The target is an Asp23/Gls24 family envelope stress response protein from Actinomycetota.

Target sequence: MEGQASISSEVLARYAADAAREIDGVRGLVASQLYRHRGVRVSSEDGAVSIELHLDVDWGARFPELGRDVQQRVLEYLERMTGSRPAAVNVVIDSVGPSQ

Starting nanobody, numbered sequentially along its chain: AVQLQASGGGFVQPGGSLRLSCAASGFTSSIKIMGWFRQAPGKEREFVSAIISDMNLSYYADSVKGRFTISRDNSKNTVYLQMNSLRAEDTATYYCAAGLDEDNKLQRPSDADYWGQGTQVTVSS

Modelled complex:
Amino acid sequence: MEGQASISSEVLARYAADAAREIDGVRGLVASQLYRHRGVRVSSEDGAVSIELHLDVDWGARFPELGRDVQQRVLEYLERMTGSRPAAVNVVIDSVGPSQ
Amino acid sequence: AVQLQASGGGFVQPGGSLRLSCAASGFTSSIKIMGWFRQAPGKEREFVSAIISDMNLSYYADSVKGRFTISRDNSKNTVYLQMNSLRAEDTATYYCAAGLDEDNKLQRPSDADYWGQGTQVTVSS
């Protein structure tokens, strides 16, 4: 497979975002001009796809447990939907919800 | 014991970039989180960024989001801080820090178990 010819970055970003939203403690994803694809940055180097997710998380979330859950869910979902696993799934905690 | 060696500081014009490195040595298997703080003259040491050592989970101070990126090598013993779009207010001594407890988010100076020597970053026209 020559890079991402079969699946676009926008589709990969949508799948990754959908998977991340299923994890308890994830309030949503944080989009910006740098992460236009639903708070997800998709990159490729020599056919190796990396996914970087920018999350808004619950107040009091346990970052290591949340991070592992998101990474596993995204890996499993992308493999199921696209037939291959990304080389990396990186998590950025971009914001934390109110303590209310 | 753990030793942290920070490097990569320098003098740069506004809008420029620098990449800091922090190499850990000694009993590094005990390190659960690494990160960066900075201290400008006359100010308190403040949080910049952190990354959890056994996973690529990272977070940033509001003042540097979108401009700075923390990363680590495959060995988990070296972390980097890529600083883009540098501004005069980024001028500070940058300190690498390490924590032994991943539930300790390394967001306050008191959260750090180990400190490296600082590396100076100066942003001036």
């Amino acid at each position: 497979m020559e890079g991402q010819a079969s699946i676009s970055s926008e589709v990969l970003a949508r799948y990754a975002a959908d998977a991340a939203r299923e994890i308890d403690g994830v309030r949503g994803l944080v989009a910006s001009q740098l992460y236009r694809h639903r708070g997800v940055r998709v990159s490729s180097e020599d056919g190796a796809v990396s996914i970087e997710l920018h999350l808004d998380v619950d107040w009091g979330a346990r970052f290591p447990e949340l991070g592992r859950d998101v990474q596993q869910r995204v890996l499993e979902y992308l493999e199921r939907m696209t037939g291959s696993r990304p080389a990396a799934v990186n998590v950025v905690i971009d914001s934390v919800g109110p303590s209310q | 014991a753990v030793q942290l060696q920070a490097s990569g500081g320098g003098f740069v014009q506004p809008g420029g970039s620098l990449r800091l490195s922090c190499a850990a040595s000694g009993f590094t298997s005990s390190i659960k989180i690494m990160g960066w703080f900075r201290q400008a003259p006359g100010k308190e040491r403040e949080f910049v960024s952190a990354i959890i050592s056994d996973m690529n989970l990272s977070y940033y101070a509001d003042s540097v989001k979108g401009r700075f990126t923390i990363s680590r090598d495959n060995s988990k013993n070296t972390v980097y801080l890529q600083m883009n779009s540098l501004r005069a207010e980024d001028t500070a001594t940058y300190y690498c820090a390490a924590g032994l407890d991943e539930d300790n988010k390394l967001q306050r100076p008191s959260d750090a178990d180990y400190w490296g020597q600082g590396t100076q970053v100066t942003v001036s026209s």

Every structure and outcome here is computed rather than measured, with each effect judged by comparing predicted interfaces.

Problem: What does Ser58→Thr + Lys105→Gln do to the starting nanobody?

Solution: Predicted affinity increases. In CDR2, Thr58 keeps serine's backbone hydrogen bonds to the target's strand at Val91 and Ile93. In CDR3, Lys105 rests against target Phe63, while Gln105 also hydrogen bonds to that residue's backbone and reaches Pro64. The amide may explain the gain, though threonine's liking for strands could contribute. This mutant becomes the parent, the best design so far, on which further swaps are made.

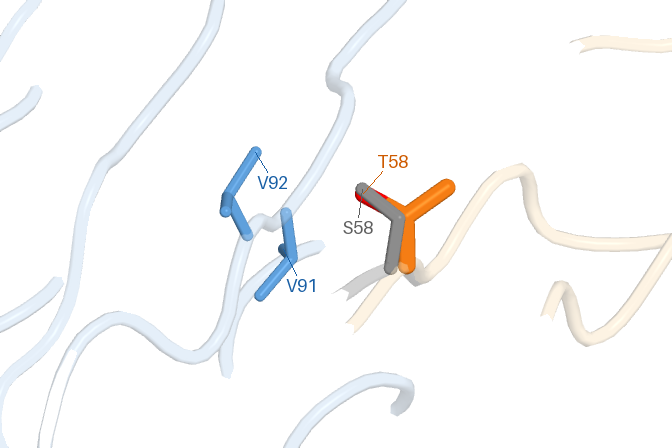
Ser58→Thr beside target Val91 and Val92, with the old side chain gray, the new one orange and the target's residues blue. Throughout, dashed lines are the polar contacts of just the one model drawn; the text follows the consensus of the predictions, so the two can differ.

Problem: How does Met55→Phe + Tyr59→Pro fare in CDR2?

Solution: It ranks far worse, with no reliable binding pose, so the parent stays. Met55 normally lies against the target's helix at Pro64, Gly67 and Arg68, and Tyr59 covers target Phe63 and Ile93. A rigid phenyl ring may not fit where flexible methionine does, while proline removes both an aromatic surface and a backbone NH beside the paired strand.

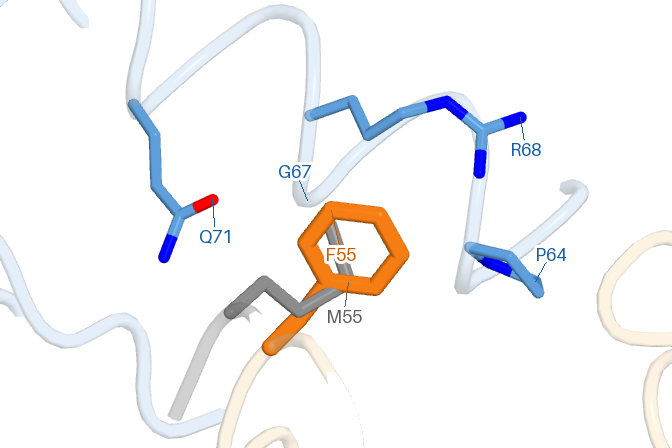
Met55→Phe with target Pro64, Gly67, Arg68 and Gln71.

Problem: What follows from Leu100→Arg + Asp103→Gln in CDR3?

Solution: The pair is predicted to boost binding, and both swaps carry forward. Position 103 trades a salt bridge with target Arg62 for a hydrogen bond to Glu65. With both charges nearby on the target, a neutral amide may be more comfortable than an acid. Neither leucine nor arginine at 100 makes a lasting target contact, although an indirect effect remains possible.

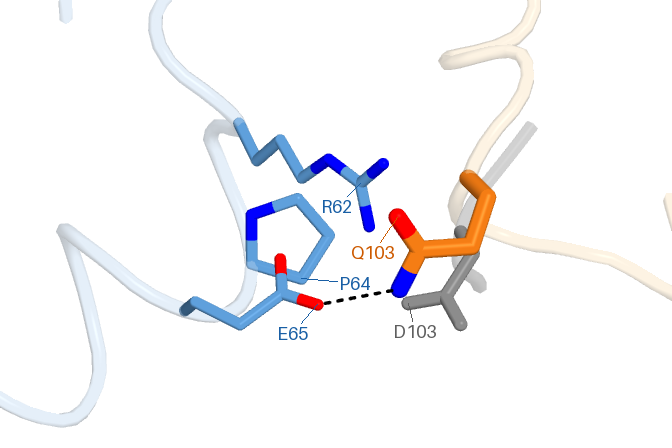
Asp103→Gln near target Arg62, Pro64 and Glu65.

Problem: Does Glu102→Asp + Gln107→Ile help or hurt?

Solution: It is expected to hurt badly, and neither swap is kept. The parent's Glu102 leans on target Pro64 and forms a salt bridge with Arg68, while its Gln107 only grazes target Phe63. The mutant cannot be placed with confidence. Aspartate keeps the charge but is a carbon shorter, so reach may be the trouble, though Ile107 could share the blame.

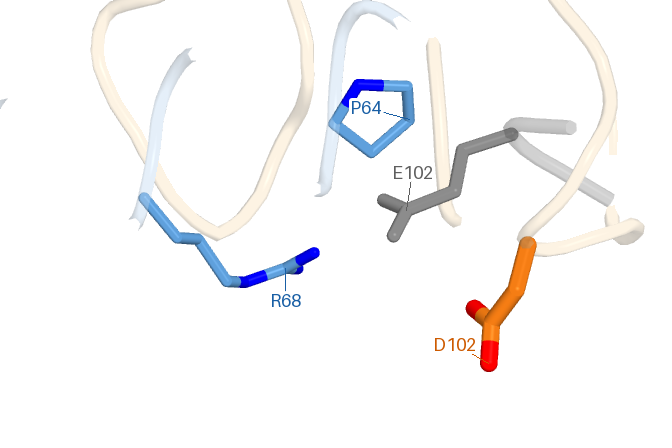
Glu102→Asp laid onto the parent's pose, with target Pro64 and Arg68.

Problem: What happens with Asp54→Arg + Asn56→Pro?

Solution: Predicted affinity decreases sharply, and the parent stands. Its Asp54 forms a salt bridge with target Arg68, and its Asn56 touches and hydrogen bonds to target Asn90 while pairing with the Val91 backbone. The swaps reverse a charge and stiffen CDR2 at once. No dependable pose emerges, so the contacts cannot say whether one swap or the combination is responsible.

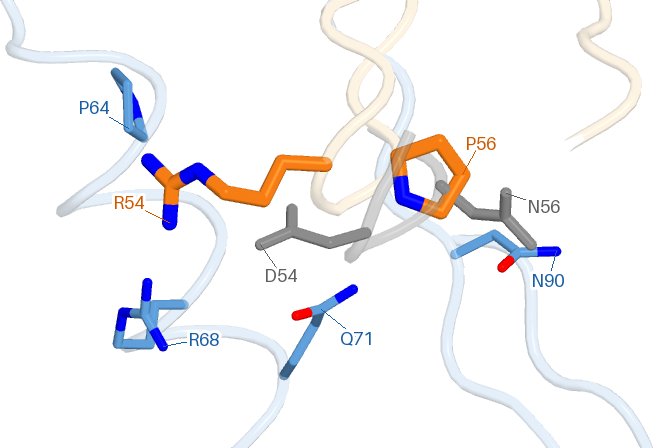
Asp54→Arg + Asn56→Pro with target Pro64, Arg68, Gln71 and Asn90.

Problem: Where does Met55→Tyr + Thr58→Lys rank?

Solution: Far worse than the parent, so it is dropped. Met55 spreads over the target's helix from Pro64 to Gln71, and Thr58 pairs with the target's strand, but the mutant finds no convincing pose. Another ring at 55 may crowd the helix, and lysine is less inclined than threonine to hold a strand shape.

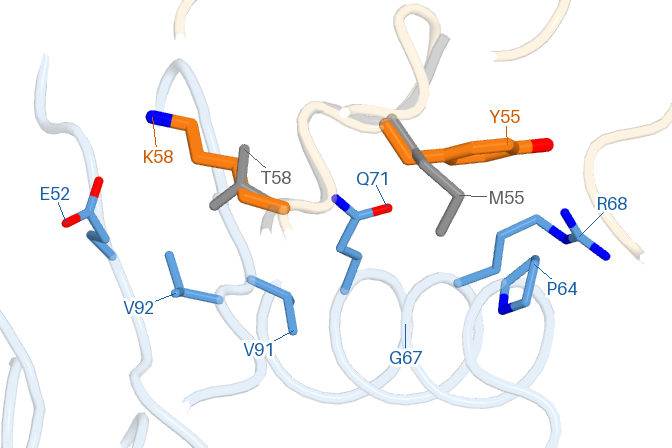
Met55→Tyr + Thr58→Lys with target residues including Pro64, Arg68, Gln71, Val91 and Val92.

Problem: What is the effect of Thr58→Ser + Gln105→Leu?

Solution: This mutant is expected to be a much weaker binder and is set aside. Its position on the target is uncertain. Serine already supports strand pairing in the starting nanobody, which points suspicion toward Leu105. Leucine could offer target Phe63 a greasy surface, but its side chain cannot hydrogen bond to that residue's backbone as glutamine's does.

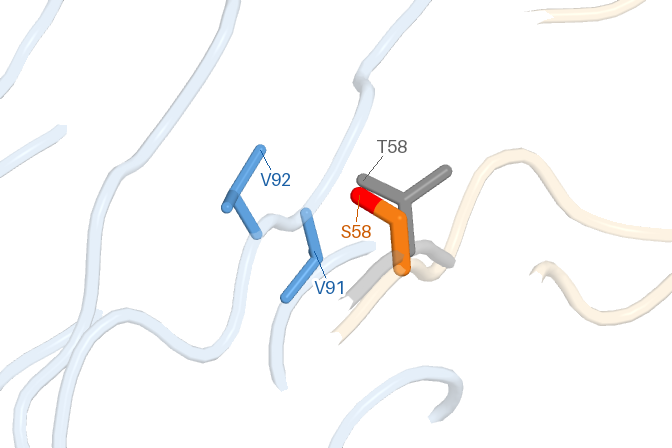
Thr58→Ser next to target Val91 and Val92.

Problem: How does the interface respond to Ile52→Tyr + Tyr59→Phe?

Solution: The swaps are predicted to diminish binding, leaving the parent in place. Tyr52 still meets target Pro64, and Phe59 still covers target Phe63 and Ile93. The differences lie elsewhere: binder Met55 lets go of target Gln71, and binder Gln105 loses its hydrogen bond to target Phe63. New contacts along binder residues 56 to 58 apparently do not compensate. The bulkier residue at 52 or the missing hydroxyl at 59 may shift how the nanobody sits.

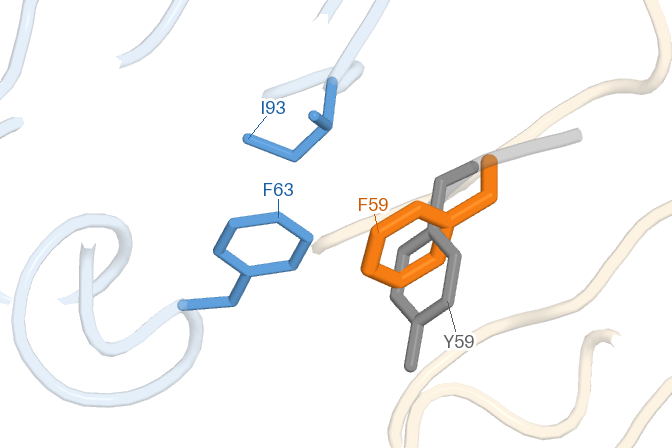
Tyr59→Phe with target Phe63 and Ile93.

Problem: What comes of Glu102→Ala + Gln105→Gly?

Solution: Predicted affinity falls steeply, and the mutant is discarded. Alanine cannot replace Glu102's salt bridge with target Arg68, and glycine has no side chain to take over Gln105's hold on target Phe63. Losing these grips, perhaps with a floppier CDR3, could explain why no clear pose remains.

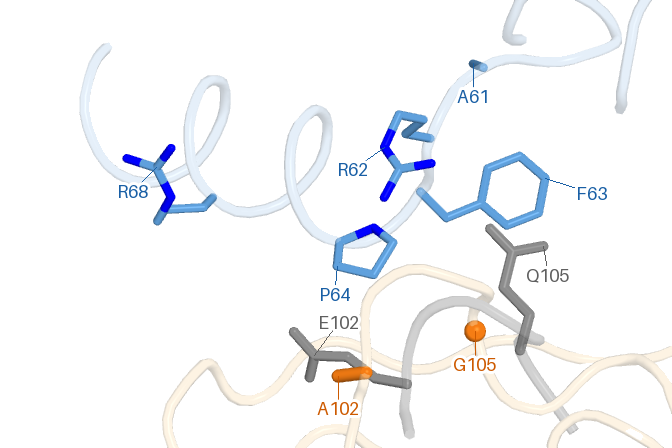
Glu102→Ala + Gln105→Gly with target Ala61, Arg62, Phe63, Pro64 and Arg68.

Problem: How does Ile52→Asn + Tyr59→Ile compare with the parent?

Solution: It ranks far worse and goes no further. The parent sets Ile52 on target Pro64 and Tyr59 on target Phe63 and Ile93, all nonpolar partners. Asparagine is probably too polar for the first spot, and isoleucine may lack the breadth for the second. Without a trustworthy pose, both ideas remain inferences.

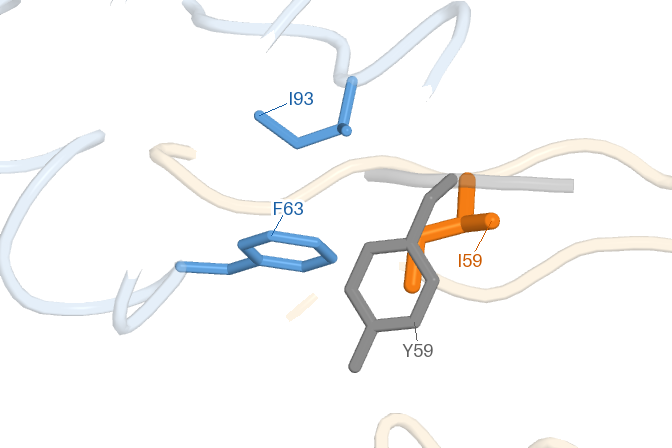
Tyr59→Ile beside target Phe63 and Ile93.

Problem: What about Met55→Trp + Tyr59→Asp?

Solution: These swaps are expected to hurt greatly, so the parent is retained. Tryptophan brings a large, rigid ring to where methionine follows the target's helix. Aspartate puts a charge where tyrosine covers target Phe63 and Ile93, and burying an unpaired charge is costly. Either could account for the lack of a settled pose.

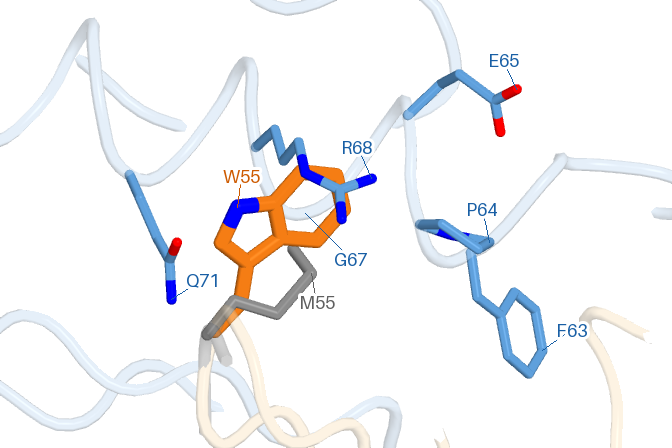
Met55→Trp laid onto the parent's pose, with target residues including Pro64, Gly67, Arg68 and Gln71.

Problem: Which way does Asp54→Gly + Gln103→Asp move the prediction?

Solution: Predicted affinity decreases, and neither swap stays. Gly54 gives up the salt bridge with target Arg68, and neighboring Met55 no longer nestles against target Gln71. Asp103 loses the hydrogen bond to target Glu65 and merely brushes Pro64, without recovering its original salt bridge. That fits a preference for an amide at 103, though the two effects are not separated.

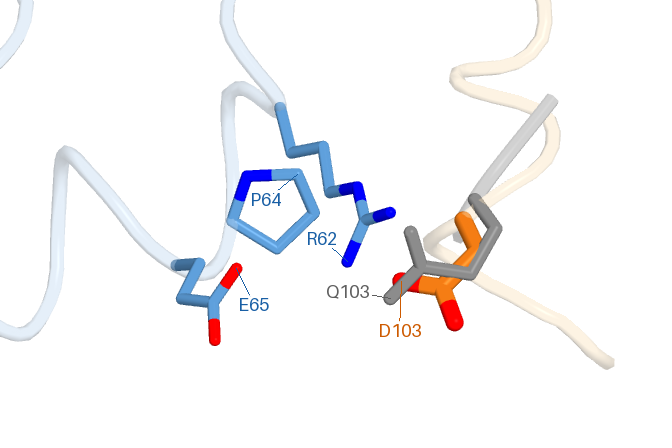
Gln103→Asp near target Arg62, Pro64 and Glu65.

Problem: What does Thr58→Ser + Gln105→Asn change?

Solution: The mutant is expected to be a weaker binder, so the parent continues. Ser58 keeps the strand pairing, and Asn105 holds target Phe63 while adding a hydrogen bond to the Ala61 backbone. However, binder Leu57 leaves target Ile93 and picks up Gly67, and binder Met55 loses its backbone bond to target Gln71. The shorter amide may pull the interface out of position. It still fares better than Leu105 does alongside the same Ser58, suggesting that hydrogen bonding matters here.

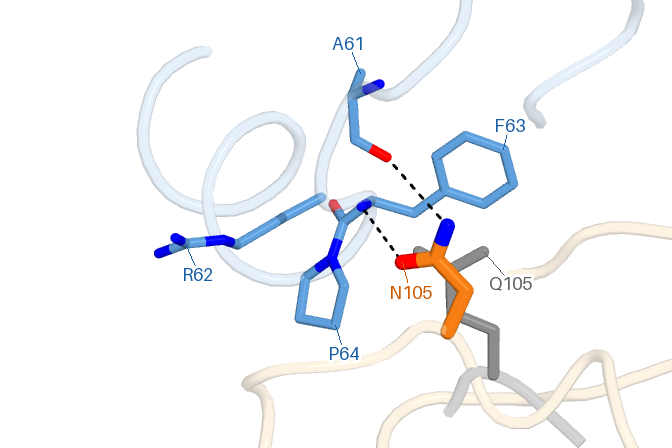
Gln105→Asn with target Ala61, Arg62, Phe63 and Pro64.

Problem: How does Thr58→Asp + Gln103→Val turn out?

Solution: It is predicted to diminish binding severely and is not kept. No credible pose appears. Aspartate is a poor strand former and may unsettle Thr58's backbone pairing with target Val91 and Ile93, while valine's side chain cannot make Gln103's hydrogen bond to target Glu65.

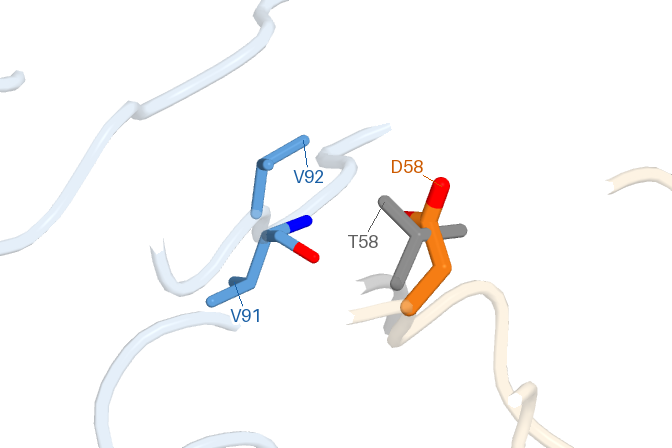
Thr58→Asp beside target Val91 and Val92.

Problem: What does Asn56→Pro + Leu57→Ile do in CDR2?

Solution: It ranks better and becomes the parent. Pro56 loses asparagine's hydrogen bond to target Asn90 but still touches it and still pairs with Val91, and its backbone gains a bond to target Gln71. Proline has no NH, so these bonds presumably use its carbonyl. Ile57 keeps target Val91 and exchanges Phe63 and Ile93 for Pro64 and Gly67. Binder Met55 moves along the target's helix, leaving Pro64, Gly67 and Arg68 for Leu75, a plausible nonpolar partner. Since Pro56 fares badly when introduced with Arg54, its value seems to depend on its neighbors.

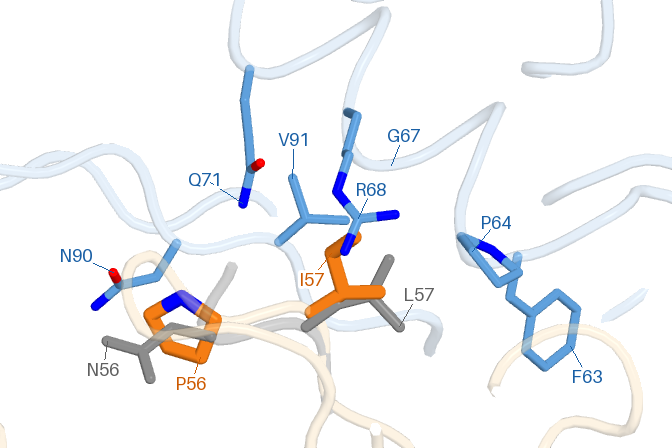
Asn56→Pro + Leu57→Ile with target residues including Pro64, Gly67, Gln71, Asn90 and Val91.

Problem: How does this parent take Ser53→Val + Asp54→Arg?

Solution: Predicted affinity drops a long way, and both swaps are left behind. Ser53 only skims target Arg68, and Asp54 now has no stable target contact, so lost contacts do little to explain why the pose becomes uncertain. Branched valine might distort the loop, but this pair alone cannot show that.

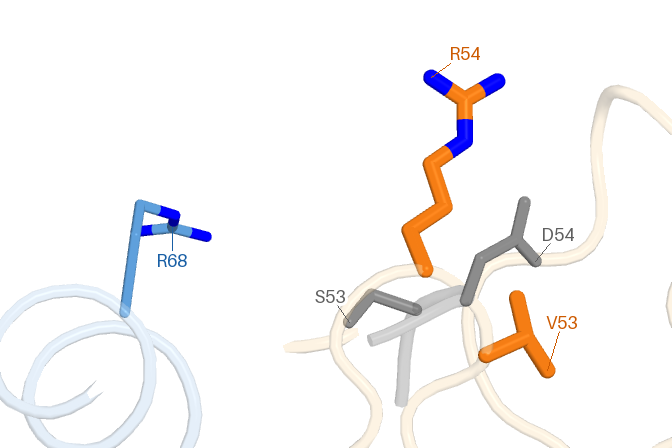
Ser53→Val + Asp54→Arg near target Arg68.

Problem: How does Met55→Thr + Tyr59→Leu play out?

Solution: It ranks far worse, and the parent is unchanged. Met55 now stretches across target Gln71, Leu75 and Val89, a span that short threonine probably cannot cover. Leucine at 59 is nonpolar but lacks the flat ring that tyrosine lays against target Phe63 and Ile93. The mutant has no well-defined pose, and either swap could be the cause.

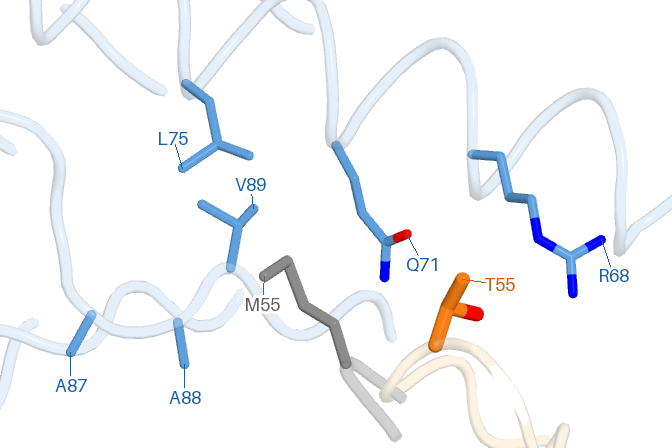
Met55→Thr laid onto the parent's pose, with target residues including Arg68, Gln71, Leu75 and Val89.

Problem: What results from Asp54→Arg + Asn104→Lys?

Solution: The mutant is expected to be a stronger binder, and both swaps are kept. Neither position consistently touches the target before or after, so the contacts do not explain the gain. Arg54 is evidently acceptable here, which makes Val53 the likelier culprit in Ser53→Val + Asp54→Arg, unless Lys104 is compensating.

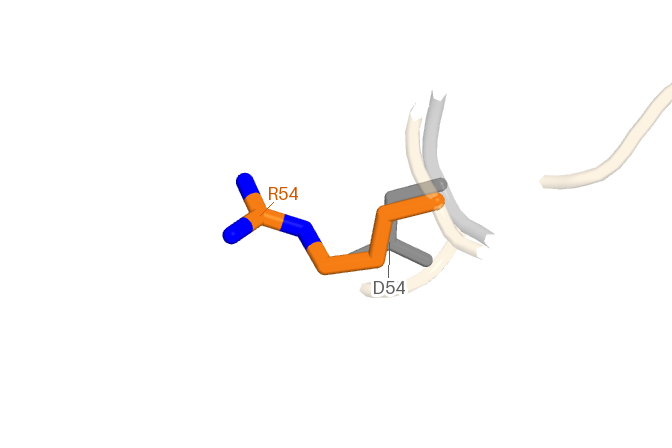
Asp54→Arg, with no target residue close enough to be drawn.

That last mutant is the best design overall, ranking far better than the start, with a confidently predicted interface. It carries Asp54→Arg + Asn56→Pro + Leu57→Ile + Ser58→Thr + Leu100→Arg + Asp103→Gln + Asn104→Lys + Lys105→Gln.

Final sequence: AVQLQASGGGFVQPGGSLRLSCAASGFTSSIKIMGWFRQAPGKEREFVSAIISRMPITYYADSVKGRFTISRDNSKNTVYLQMNSLRAEDTATYYCAAGRDEQKQLQRPSDADYWGQGTQVTVSS

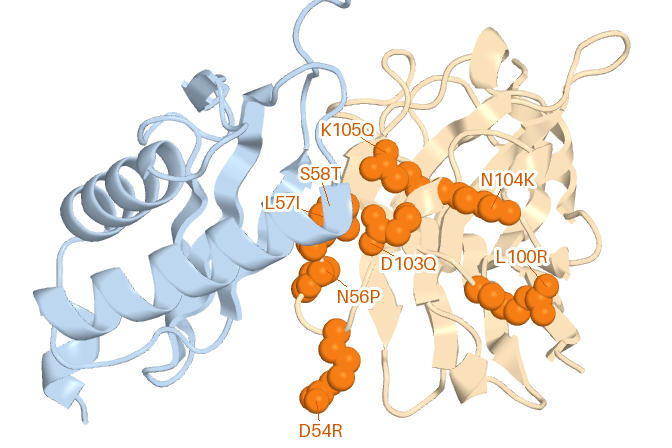
The whole final complex, with the target pale blue, the binder pale orange and the side chains that differ from the start as orange spheres.

The predictions favor a binder whose CDR2 pairs with the target's strand at Val91 and Ile93 and surrounds that pairing with nonpolar contacts. That means strand-friendly threonine at 58, Pro56 together with Ile57, flexible methionine at 55 against target Gln71, Leu75 and Val89, isoleucine at 52 on target Pro64, and tyrosine at 59 over target Phe63 and Ile93. In the framework, Tyr60 rests on target Val92 and Lys65 bonds to the backbone of target Asp94, though neither is varied.

In CDR3, the predictions favor long polar side chains: Glu102 for target Pro64 and Arg68, Gln103 for target Arg62 and Glu65, and Gln105 for the backbone of target Phe63. Positive charges are accommodated at binder positions 54, 100 and 104, which make no lasting contact in the final design.

Because the swaps all come in pairs, the warnings about single positions are tentative. The predictions argue against rings or threonine at 55, replacing Ile52 or Tyr59, valine at 53, a charge at 58, and shortening or stripping the polar side chains at 102, 103 and 105.